# Reshaping a minibinder for the protease Prp

The target is the ribosomal processing cysteine protease Prp from Eubacteriales.

Target sequence: MRNSRRTVPEIRGIRAVIEKRGETYLGFQTNGHAYFAPSGQDIVCAAVSMISIQTVNAIEALTTSAVTAEVKDGCLTCRLQTDSPEAQLLFKSYELGLNMILQEYGAQYIQIEYREV

Starting binder sequence: GSLTLKAIFLANAIVFLMLADKKGMTAEEAVEIFEKQLERTEKFLGGKHKEFEKYAKEMYEALKEAVKKYKGDPEKIAEEMAEELKKAAQ

Computed backbone of the complex, before any changes:
């Protein structure tokens, strides 16, 4: 039987911060865990990870933009170094994907924030 | 649940293929790059991820089959993938 104290209630989900200047996307940061299901089975974490890694990879492979990405302590940070219309499209697709996940699963598993930079 | 994730995957794959076409990359080359990100995403997730692997693999295989069937035509591929999503919603 599980000790109820050993199961710490966790109400924090994934925190995704989209960095913008006006209407121009400049990057993002993702932190935390959805806690939708056990590790290795959490489809919300998988979906956020998928669109995040895909966005960085697509900018690198398919656009003229330079982008940096770091992973530290489960936090993925993506920053655009040089802009392009194609990179902007990819950030918009990323934002749409995050909003679809939020719409489906709710704010207890993912929150989307915006930061003026 | 899984319908929303398929929609997200499909939308990202379509955007990826369209941008690859604009860059002069063949649809087949783009699919190979897109598929390799599966390994990178699994690594970021800390290894094997049952739900990610299930849906990503199904969609990647469907995309590869569509590329072969339509000789890499991005607009026809996008139409087929959208139709598959519509069928999955029923």
């Amino acid at each position: 039987m599980r000790n109820s104290r050993r199961t710490v209630p966790e109400i924090r989900g994934i925190r995704a911060v989209i960095e913008k200047r006006g209407e121009t996307y400049l990057g993002f940061q993702t932190n935390g865990h959805a806690y939708f299901a056990p590790s290795g089975q959490d489809i919300v974490c998988a979906a956020v990870s998928m669109i995040s890694i895909q966005t960085v990879n697509a900018i690198e492979a398919l656009t003229t933009s330079a982008v940096t990405a770091e992973v530290k302590d489960g936090c993925l940070t993506c920053r655009l170094q040089t802009d392009s219309p194609e990179a902007q499209l990819l950030f918009k697709s990323y934002e749409l994907g995050l909003n679809m996940i939020l719409q489906e699963y709710g704010a207890q598993y993912i929150q989307i924030e915006y930061r003026e930079v | 649940g899984s319908l929303t994730l398929k929609a997200i995957f499909l939308a990202n794959a379509i955007v990826f293929l369209m941008l690859a076409d604009k860059k002069g990359m063949t649809a087949e080359e783009a699919v190979e790059i897109f598929e390799k990100q599966l390994e990178r995403t699994e690594k970021f997730l800390g290894g094997k991820h049952k739900e990610f692997e299930k849906y990503a693999k199904e969609m990647y295989e469907a995309l590869k089959e569509a590329v072969k069937k339509y000789k890499g035509d991005p607009e026809k591929i996008a139409e087929e993938m959208a139709e598959e999503l519509k069928k999955a919603a029923q």

Every structure and every effect on binding described here is a computed prediction, not a measurement.

## 1. Arg40 to Tyr and Thr41 to Val

Swapping the binder's Arg40 to Tyr and Thr41 to Val is predicted to be strongly deleterious. In the starting design, these second-helix residues cover the target's Ser49, Met50 and Ile53, and Arg40 hydrogen bonds to its Asn57. Tyrosine may be unable to replace that flexible polar reach, but the candidate cannot be placed reliably on Prp, and neither swap can be singled out. The starting sequence remains the working design.

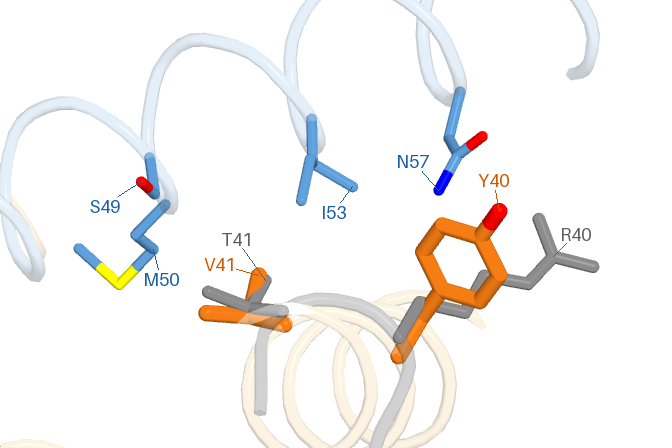
Arg40 to Tyr and Thr41 to Val near the target's Ser49, Met50, Ile53 and Asn57, with old side chains gray, new ones orange and target residues blue. Throughout, dashed lines are the polar contacts of just the one model drawn; a bond that most other predictions lack is treated as absent in the text.

## 2. Glu51 to Asp

Glu51 to Asp, in the binder's third helix, is predicted to be strongly deleterious. Glutamate rests against the target's Gln41 and Ile43, while the shorter aspartate makes no lasting contact. The binder's Thr4 and Ile8 also lose touch with the target's Met100 and Gly97, respectively. Since the charge is unchanged, shorter reach or aspartate's poorer fit in helices may be responsible. Glu51 stays.

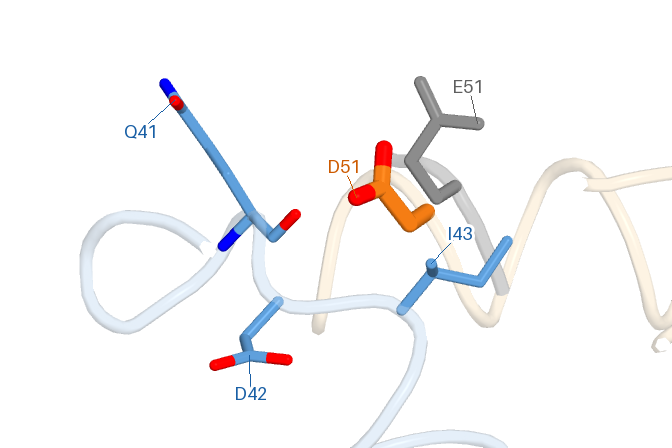
Glu51 to Asp beside the target's Gln41, Asp42 and Ile43.

## 3. Gly1 to Lys, Gln37 to His and Phe44 to Asn

This candidate combines Gly1 to Lys, Gln37 to His and Phe44 to Asn, and the predicted effect is strongly deleterious. In the working design, Gly1 hydrogen bonds through the backbone to the target's Glu104 and Tyr105, Gln37 meets its Gln54, and Phe44 covers its Ser49, Ile53, Val71 and Leu76. Putting a small polar residue on that largely greasy patch is a plausible cost, though no dependable complex emerges to check this. All three swaps are dropped.

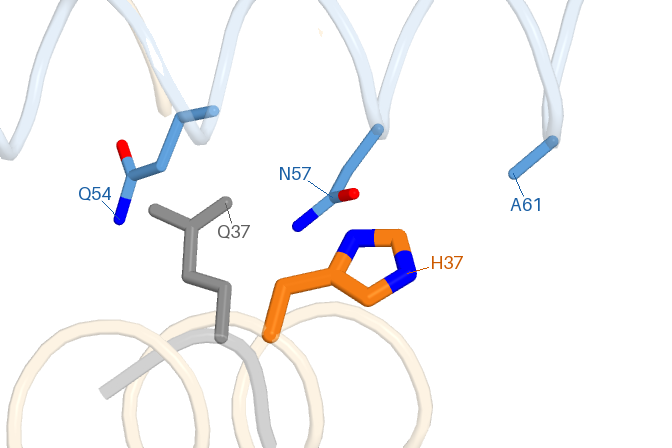
Gln37 to His with the target's Gln54, Asn57 and Ala61.

## 4. Ala13 to Leu, Phe52 to Val and Tyr55 to Gln

Together, Ala13 to Leu, Phe52 to Val and Tyr55 to Gln are predicted to be strongly deleterious. Ala13 has no regular contact with Prp, but Phe52 lies against the target's Ala46 and Met50, and Tyr55 against its Ile43. Removing both rings could leave these nonpolar residues uncovered, or leucine could crowd the binder's own fold. The candidate's position is too uncertain to say, and it is set aside.

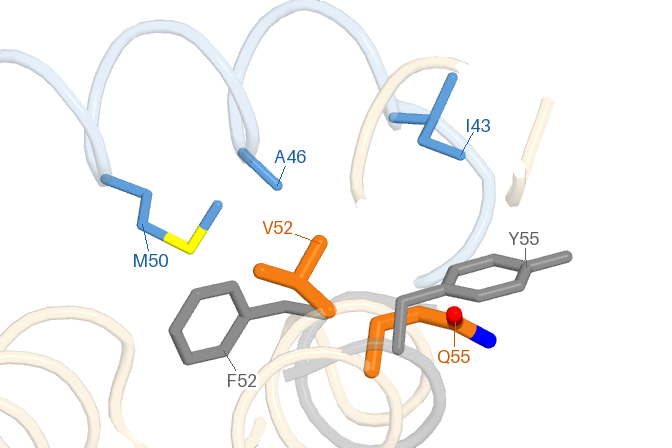
Phe52 to Val and Tyr55 to Gln near the target's Ile43, Ala46 and Met50.

## 5. Pro74 to Leu

Changing Pro74 to Leu, in the binder's fourth helix, is predicted to be beneficial. Neither residue makes sustained contact with Prp, so the interface offers no explanation, and any effect is presumably indirect. Leu74 joins the working design.

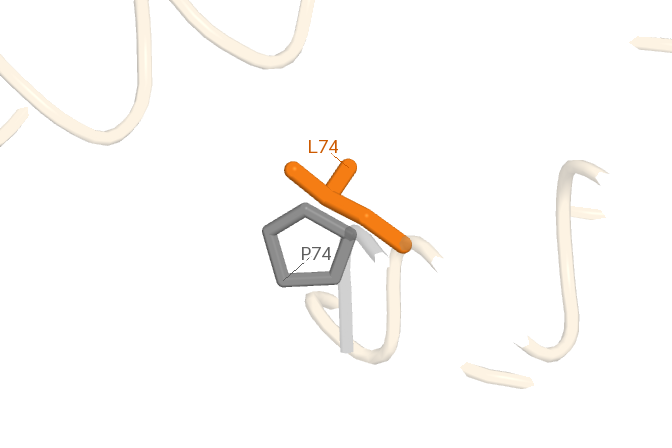
Pro74 to Leu, with no target residue close enough to draw.

## 6. Leu19 to Val, Lys22 to Phe and Tyr55 to Glu

For Leu19 to Val, Lys22 to Phe and Tyr55 to Glu, the joint prediction is strongly deleterious. Leu19 normally nestles among the target's Leu62, Glu86 and Leu90, Lys22 forms a salt bridge with that same glutamate, and Tyr55 covers the target's Ile43. The swaps shorten a hydrophobic side chain, remove a charge partner and put an acid by a nonpolar surface. Any of these could matter, and no trustworthy arrangement of the complex is found. The working design is unchanged.

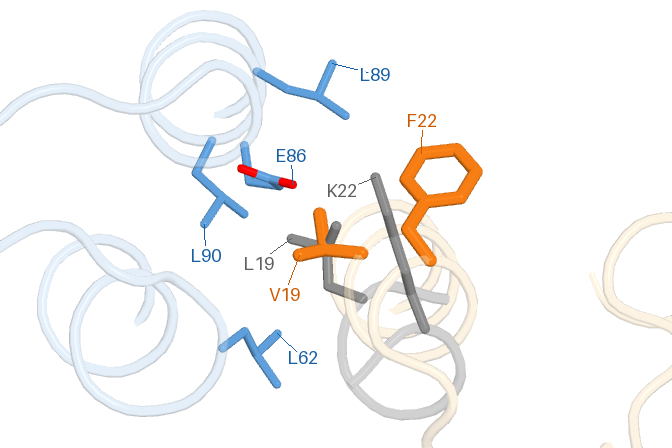
Leu19 to Val and Lys22 to Phe by the target's Leu62, Glu86, Leu89 and Leu90.

## 7. Ala7 to Lys

Ala7 to Lys, in the binder's first helix, is predicted to be beneficial. Alanine only grazes the target's Met100, whereas lysine lies against it, probably using the hydrocarbon stretch of its side chain. Elsewhere, the binder's His49 gains a hydrogen bond to the backbone of the target's Gly40, and its Met59 reaches the target's Met50, although Ile8, Phe9 and Phe16 give up some packing. Lys7 is carried forward.

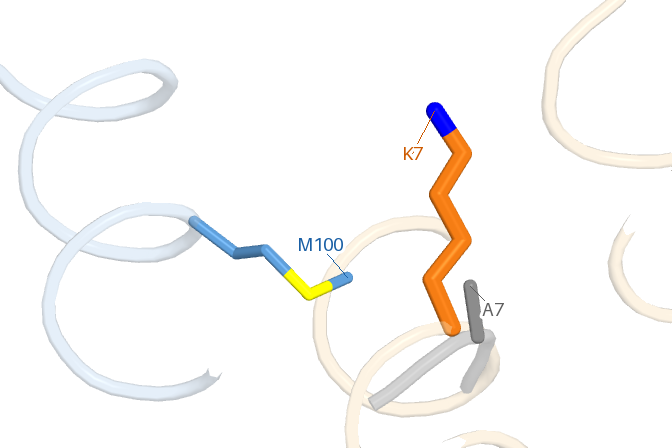
Ala7 to Lys next to the target's Met100.

## 8. Ile8 to Leu

The swap of Ile8 to Leu comes out neutral in the prediction. Leucine keeps isoleucine's contacts with the target's Met50, Met100 and Ile101, and adds Ala47, Ile51 and Gly97. However, the binder's Asn12 trades its hydrogen bond to the target's Ser93 for contact with Gln54, and the binder's Met59 leaves the target's Met50. The gains and losses may cancel, and the working design keeps Ile8.

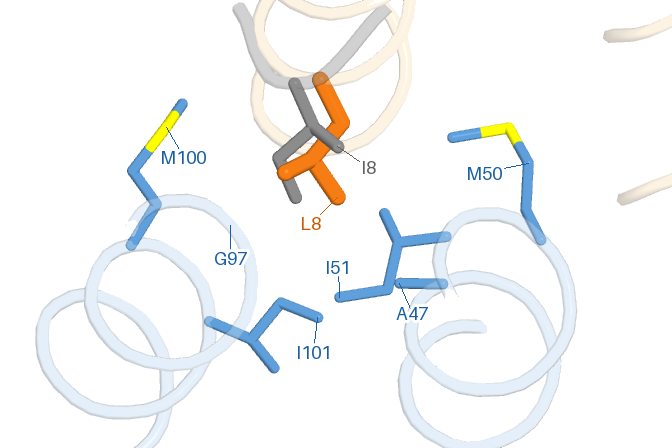
Ile8 to Leu among the target's Ala47, Met50, Ile51, Gly97, Met100 and Ile101.

## 9. Glu51 to Met

With Glu51 to Met, predicted binding is essentially unchanged. Glutamate at this point touches only the target's Gln41, while methionine also reaches Ile43 and makes a backbone hydrogen bond with Gly40. Read alongside the aspartate result, this suggests that length or helix compatibility matters more here than negative charge. The swap is not adopted.

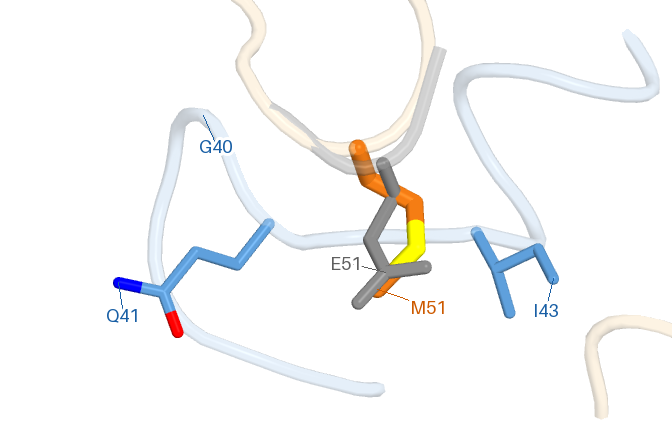
Glu51 to Met alongside the target's Gly40, Gln41 and Ile43.

## 10. Phe9 to Met, Gln37 to Ser and Phe44 to Tyr

Phe9 to Met, Gln37 to Ser and Phe44 to Tyr are predicted to be beneficial as a set. Flexible Met9 settles against the target's Met50, which Phe9 had come to merely brush. Ser37 preserves contact with the target's Gln54 and Asn57 and adds a hydrogen bond to Gln54. Tyr44 keeps a ring over the target's Ser49, Ile53 and Val71, but loses Leu76.

The binder's Phe16 and Phe34 also regain packing, while its Asn12 loses the bond to the target's Ser93, and its Lys50 and Glu51 loosen from the target's Gly40 and Gln41. No one swap can take the credit, and all three enter the working design.

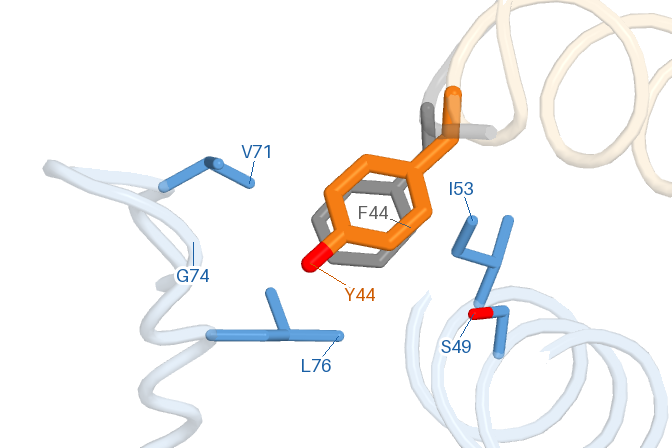
Phe44 to Tyr with the target's Ser49, Ile53, Val71, Gly74 and Leu76.

## 11. Gly1 to Ser

At the binder's N-terminus, Gly1 to Ser is predicted to be neutral. The backbone hydrogen bond to the target's Tyr105 survives, and the one to Glu104 disappears. A small polar side chain seems to be tolerated without adding anything, so Gly1 remains.

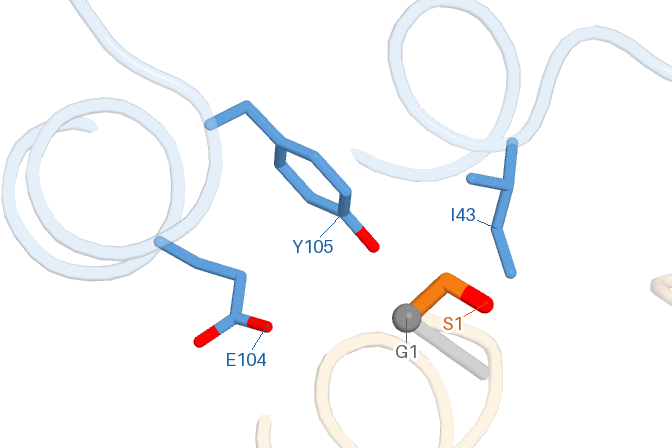
Gly1 to Ser near the target's Ile43, Glu104 and Tyr105.

## 12. Ser37 to Leu

Taking Ser37 to Leu has a strongly deleterious predicted effect. Leucine still touches the target's Gln54 and Asn57 and reaches Ile53 as well, but it cannot supply serine's hydrogen bond to Gln54. The binder's Leu5 and Ile8 also lose the target's Met50, and its Phe16 loses the target's Ala58. A branched, greasy group between polar amides may disturb how the neighboring helix sits. Ser37 is retained.

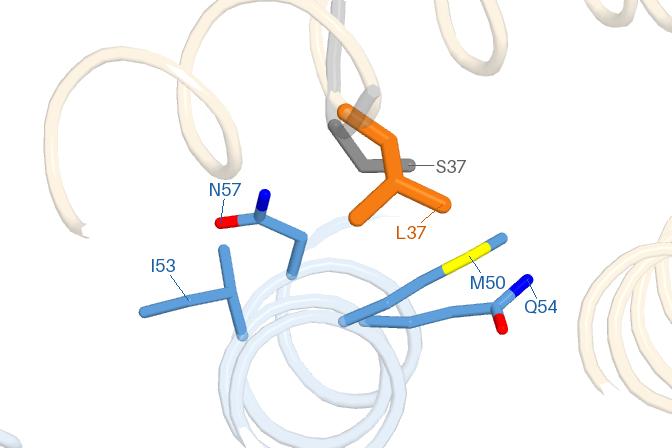
Ser37 to Leu by the target's Met50, Ile53, Gln54 and Asn57.

## 13. Gly1 to Ile

Gly1 to Ile is predicted to be deleterious. Isoleucine leans on the target's Ile43, and the backbone hydrogen bonds to Glu104 and Tyr105 are gone. Contacts shift along the first helix, with the binder's Leu5 and Ile8 leaving the target's Met50, and its Asn12 moving from the target's Gln54 to Ile51. Since serine is tolerated, hydrophobic bulk may be pulling the helix out of place. The working design keeps glycine.

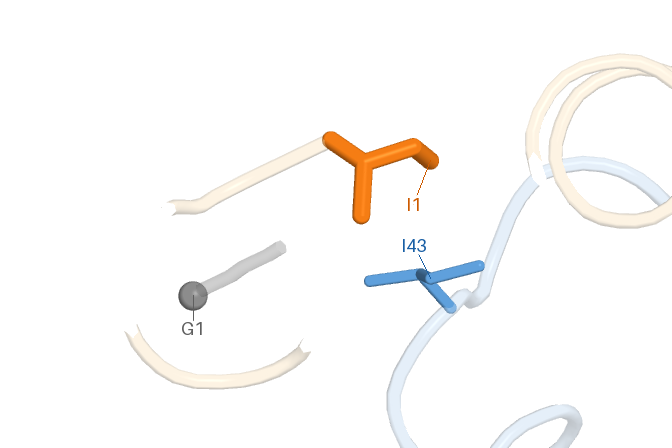
Gly1 to Ile near the target's Ile43, with the old binder overlaid on the new pose.

## 14. Leu19 to Met

Replacing the binder's Leu19 with Met makes no appreciable difference to predicted binding. Methionine maintains contact with the target's Glu86, Leu89 and Leu90 but not Leu62, and the binder's Lys22 loses its salt bridge to Glu86. Another sizable hydrophobic residue apparently serves here, and the bridge may be dispensable. Leu19 stays in place.

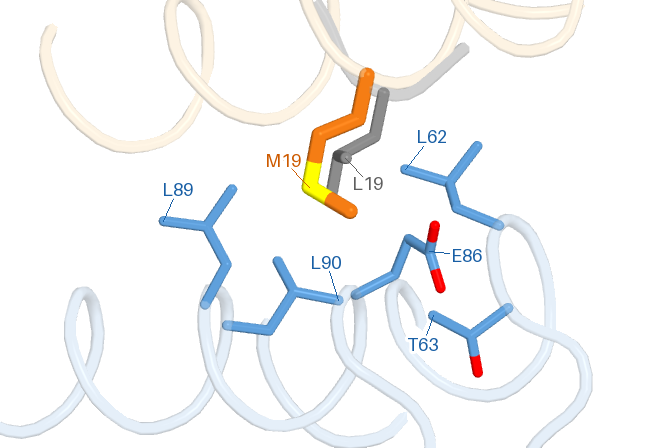
Leu19 to Met amid the target's Leu62, Thr63, Glu86, Leu89 and Leu90.

## 15. Lys50 to Arg

For the binder's Lys50 to Arg, the prediction is neutral. Both long, positive side chains sit at the rim, where the residue only skims the target's Gly40. Farther off, the binder's Thr4 loses its hydrogen bond to the target's Glu104 at no evident cost. The swap is left out.

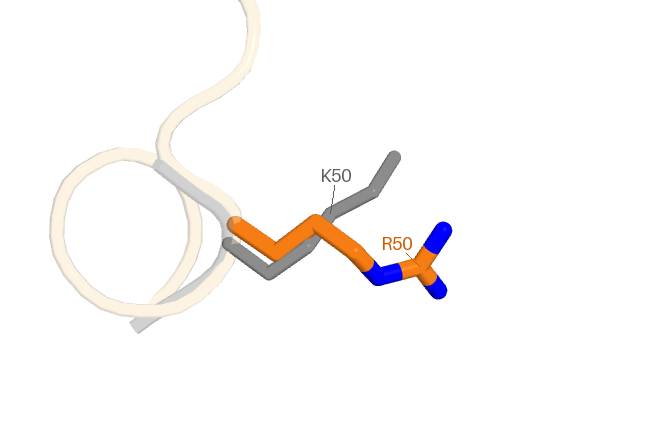
Lys50 to Arg, with no target residue near enough to be shown.

## 16. Thr4 to Ile and Ile8 to Leu

Pairing Thr4 to Ile with Ile8 to Leu is predicted to be beneficial. Threonine hydrogen bonds to the target's Glu104 and touches Tyr105, while isoleucine gives up that bond and fits among Ile43, Met100, Ile101 and Tyr105. Leu8 again extends its contacts to the target's Ala47, Ile51 and Gly97.

This broader nonpolar coverage seems to outweigh losses at the binder's Gly1, Leu5 and Phe52. The neutral result for Leu8 alone points toward Ile4, but it came from an earlier working design, so the two may cooperate. Both are kept.

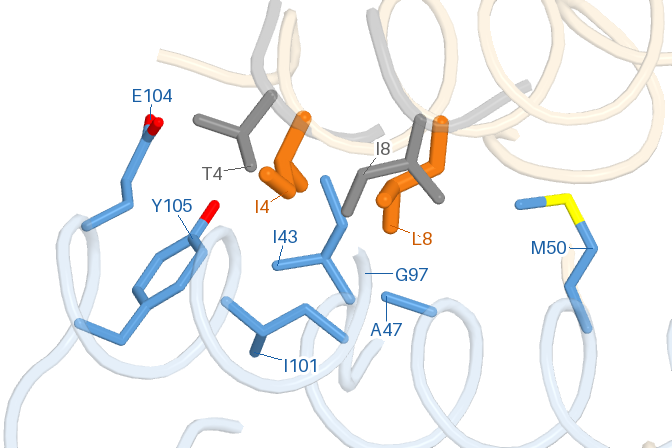
Thr4 to Ile and Ile8 to Leu against the target's Ile43, Ala47, Met50, Gly97, Ile101, Glu104 and Tyr105.

## What the predictions favor for Prp

The best design overall is that last candidate, carrying Ile4, Lys7, Leu8, Met9, Ser37, Tyr44 and Leu74. It is predicted to bind far better than the start, with a confidently modelled interface.

Final binder sequence: GSLILKKLMLANAIVFLMLADKKGMTAEEAVEIFEKSLERTEKYLGGKHKEFEKYAKEMYEALKEAVKKYKGDLEKIAEEMAEELKKAAQ

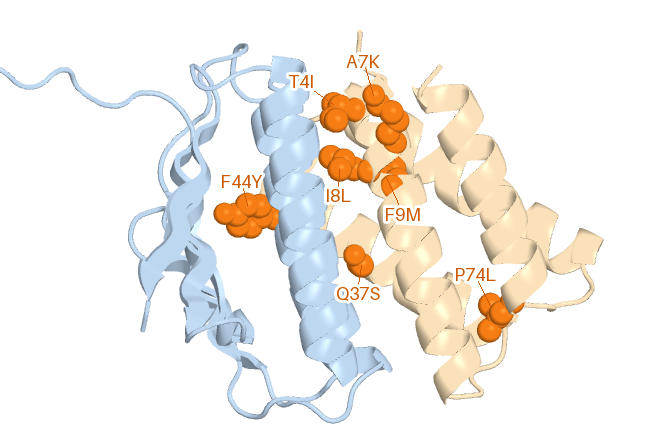
The final complex, with the target pale blue, the binder pale orange and side chains that differ from the start as orange spheres.

The predictions favor a hydrophobic face on the binder's first helix. Ile4, Leu5, Leu8 and Met9 cover the target surface around Ile43, Ala47, Met50, Met100 and Ile101. Farther along, Phe16 and a leucine or methionine at binder position 19 suit the patch around the target's Leu62, Leu89 and Leu90. Lys7 borders this face, ending up in a salt bridge with the target's Glu104.

On the second helix, the favored designs have a polar residue such as serine at position 37, facing the target's Gln54, and an aromatic ring at 44, over its Ile53 and Val71. They also keep Arg40, which finally pairs with the target's Asn57 and Glu60, and His49, which bonds to the backbone of its Asp42.

Single swaps argue against leucine at binder position 37, aspartate at 51 and isoleucine at 1, where a small residue fares better. Combinations that remove Arg40, strip the rings from 44, 52 or 55, or shorten Leu19 are also disfavored, although their individual costs remain unknown.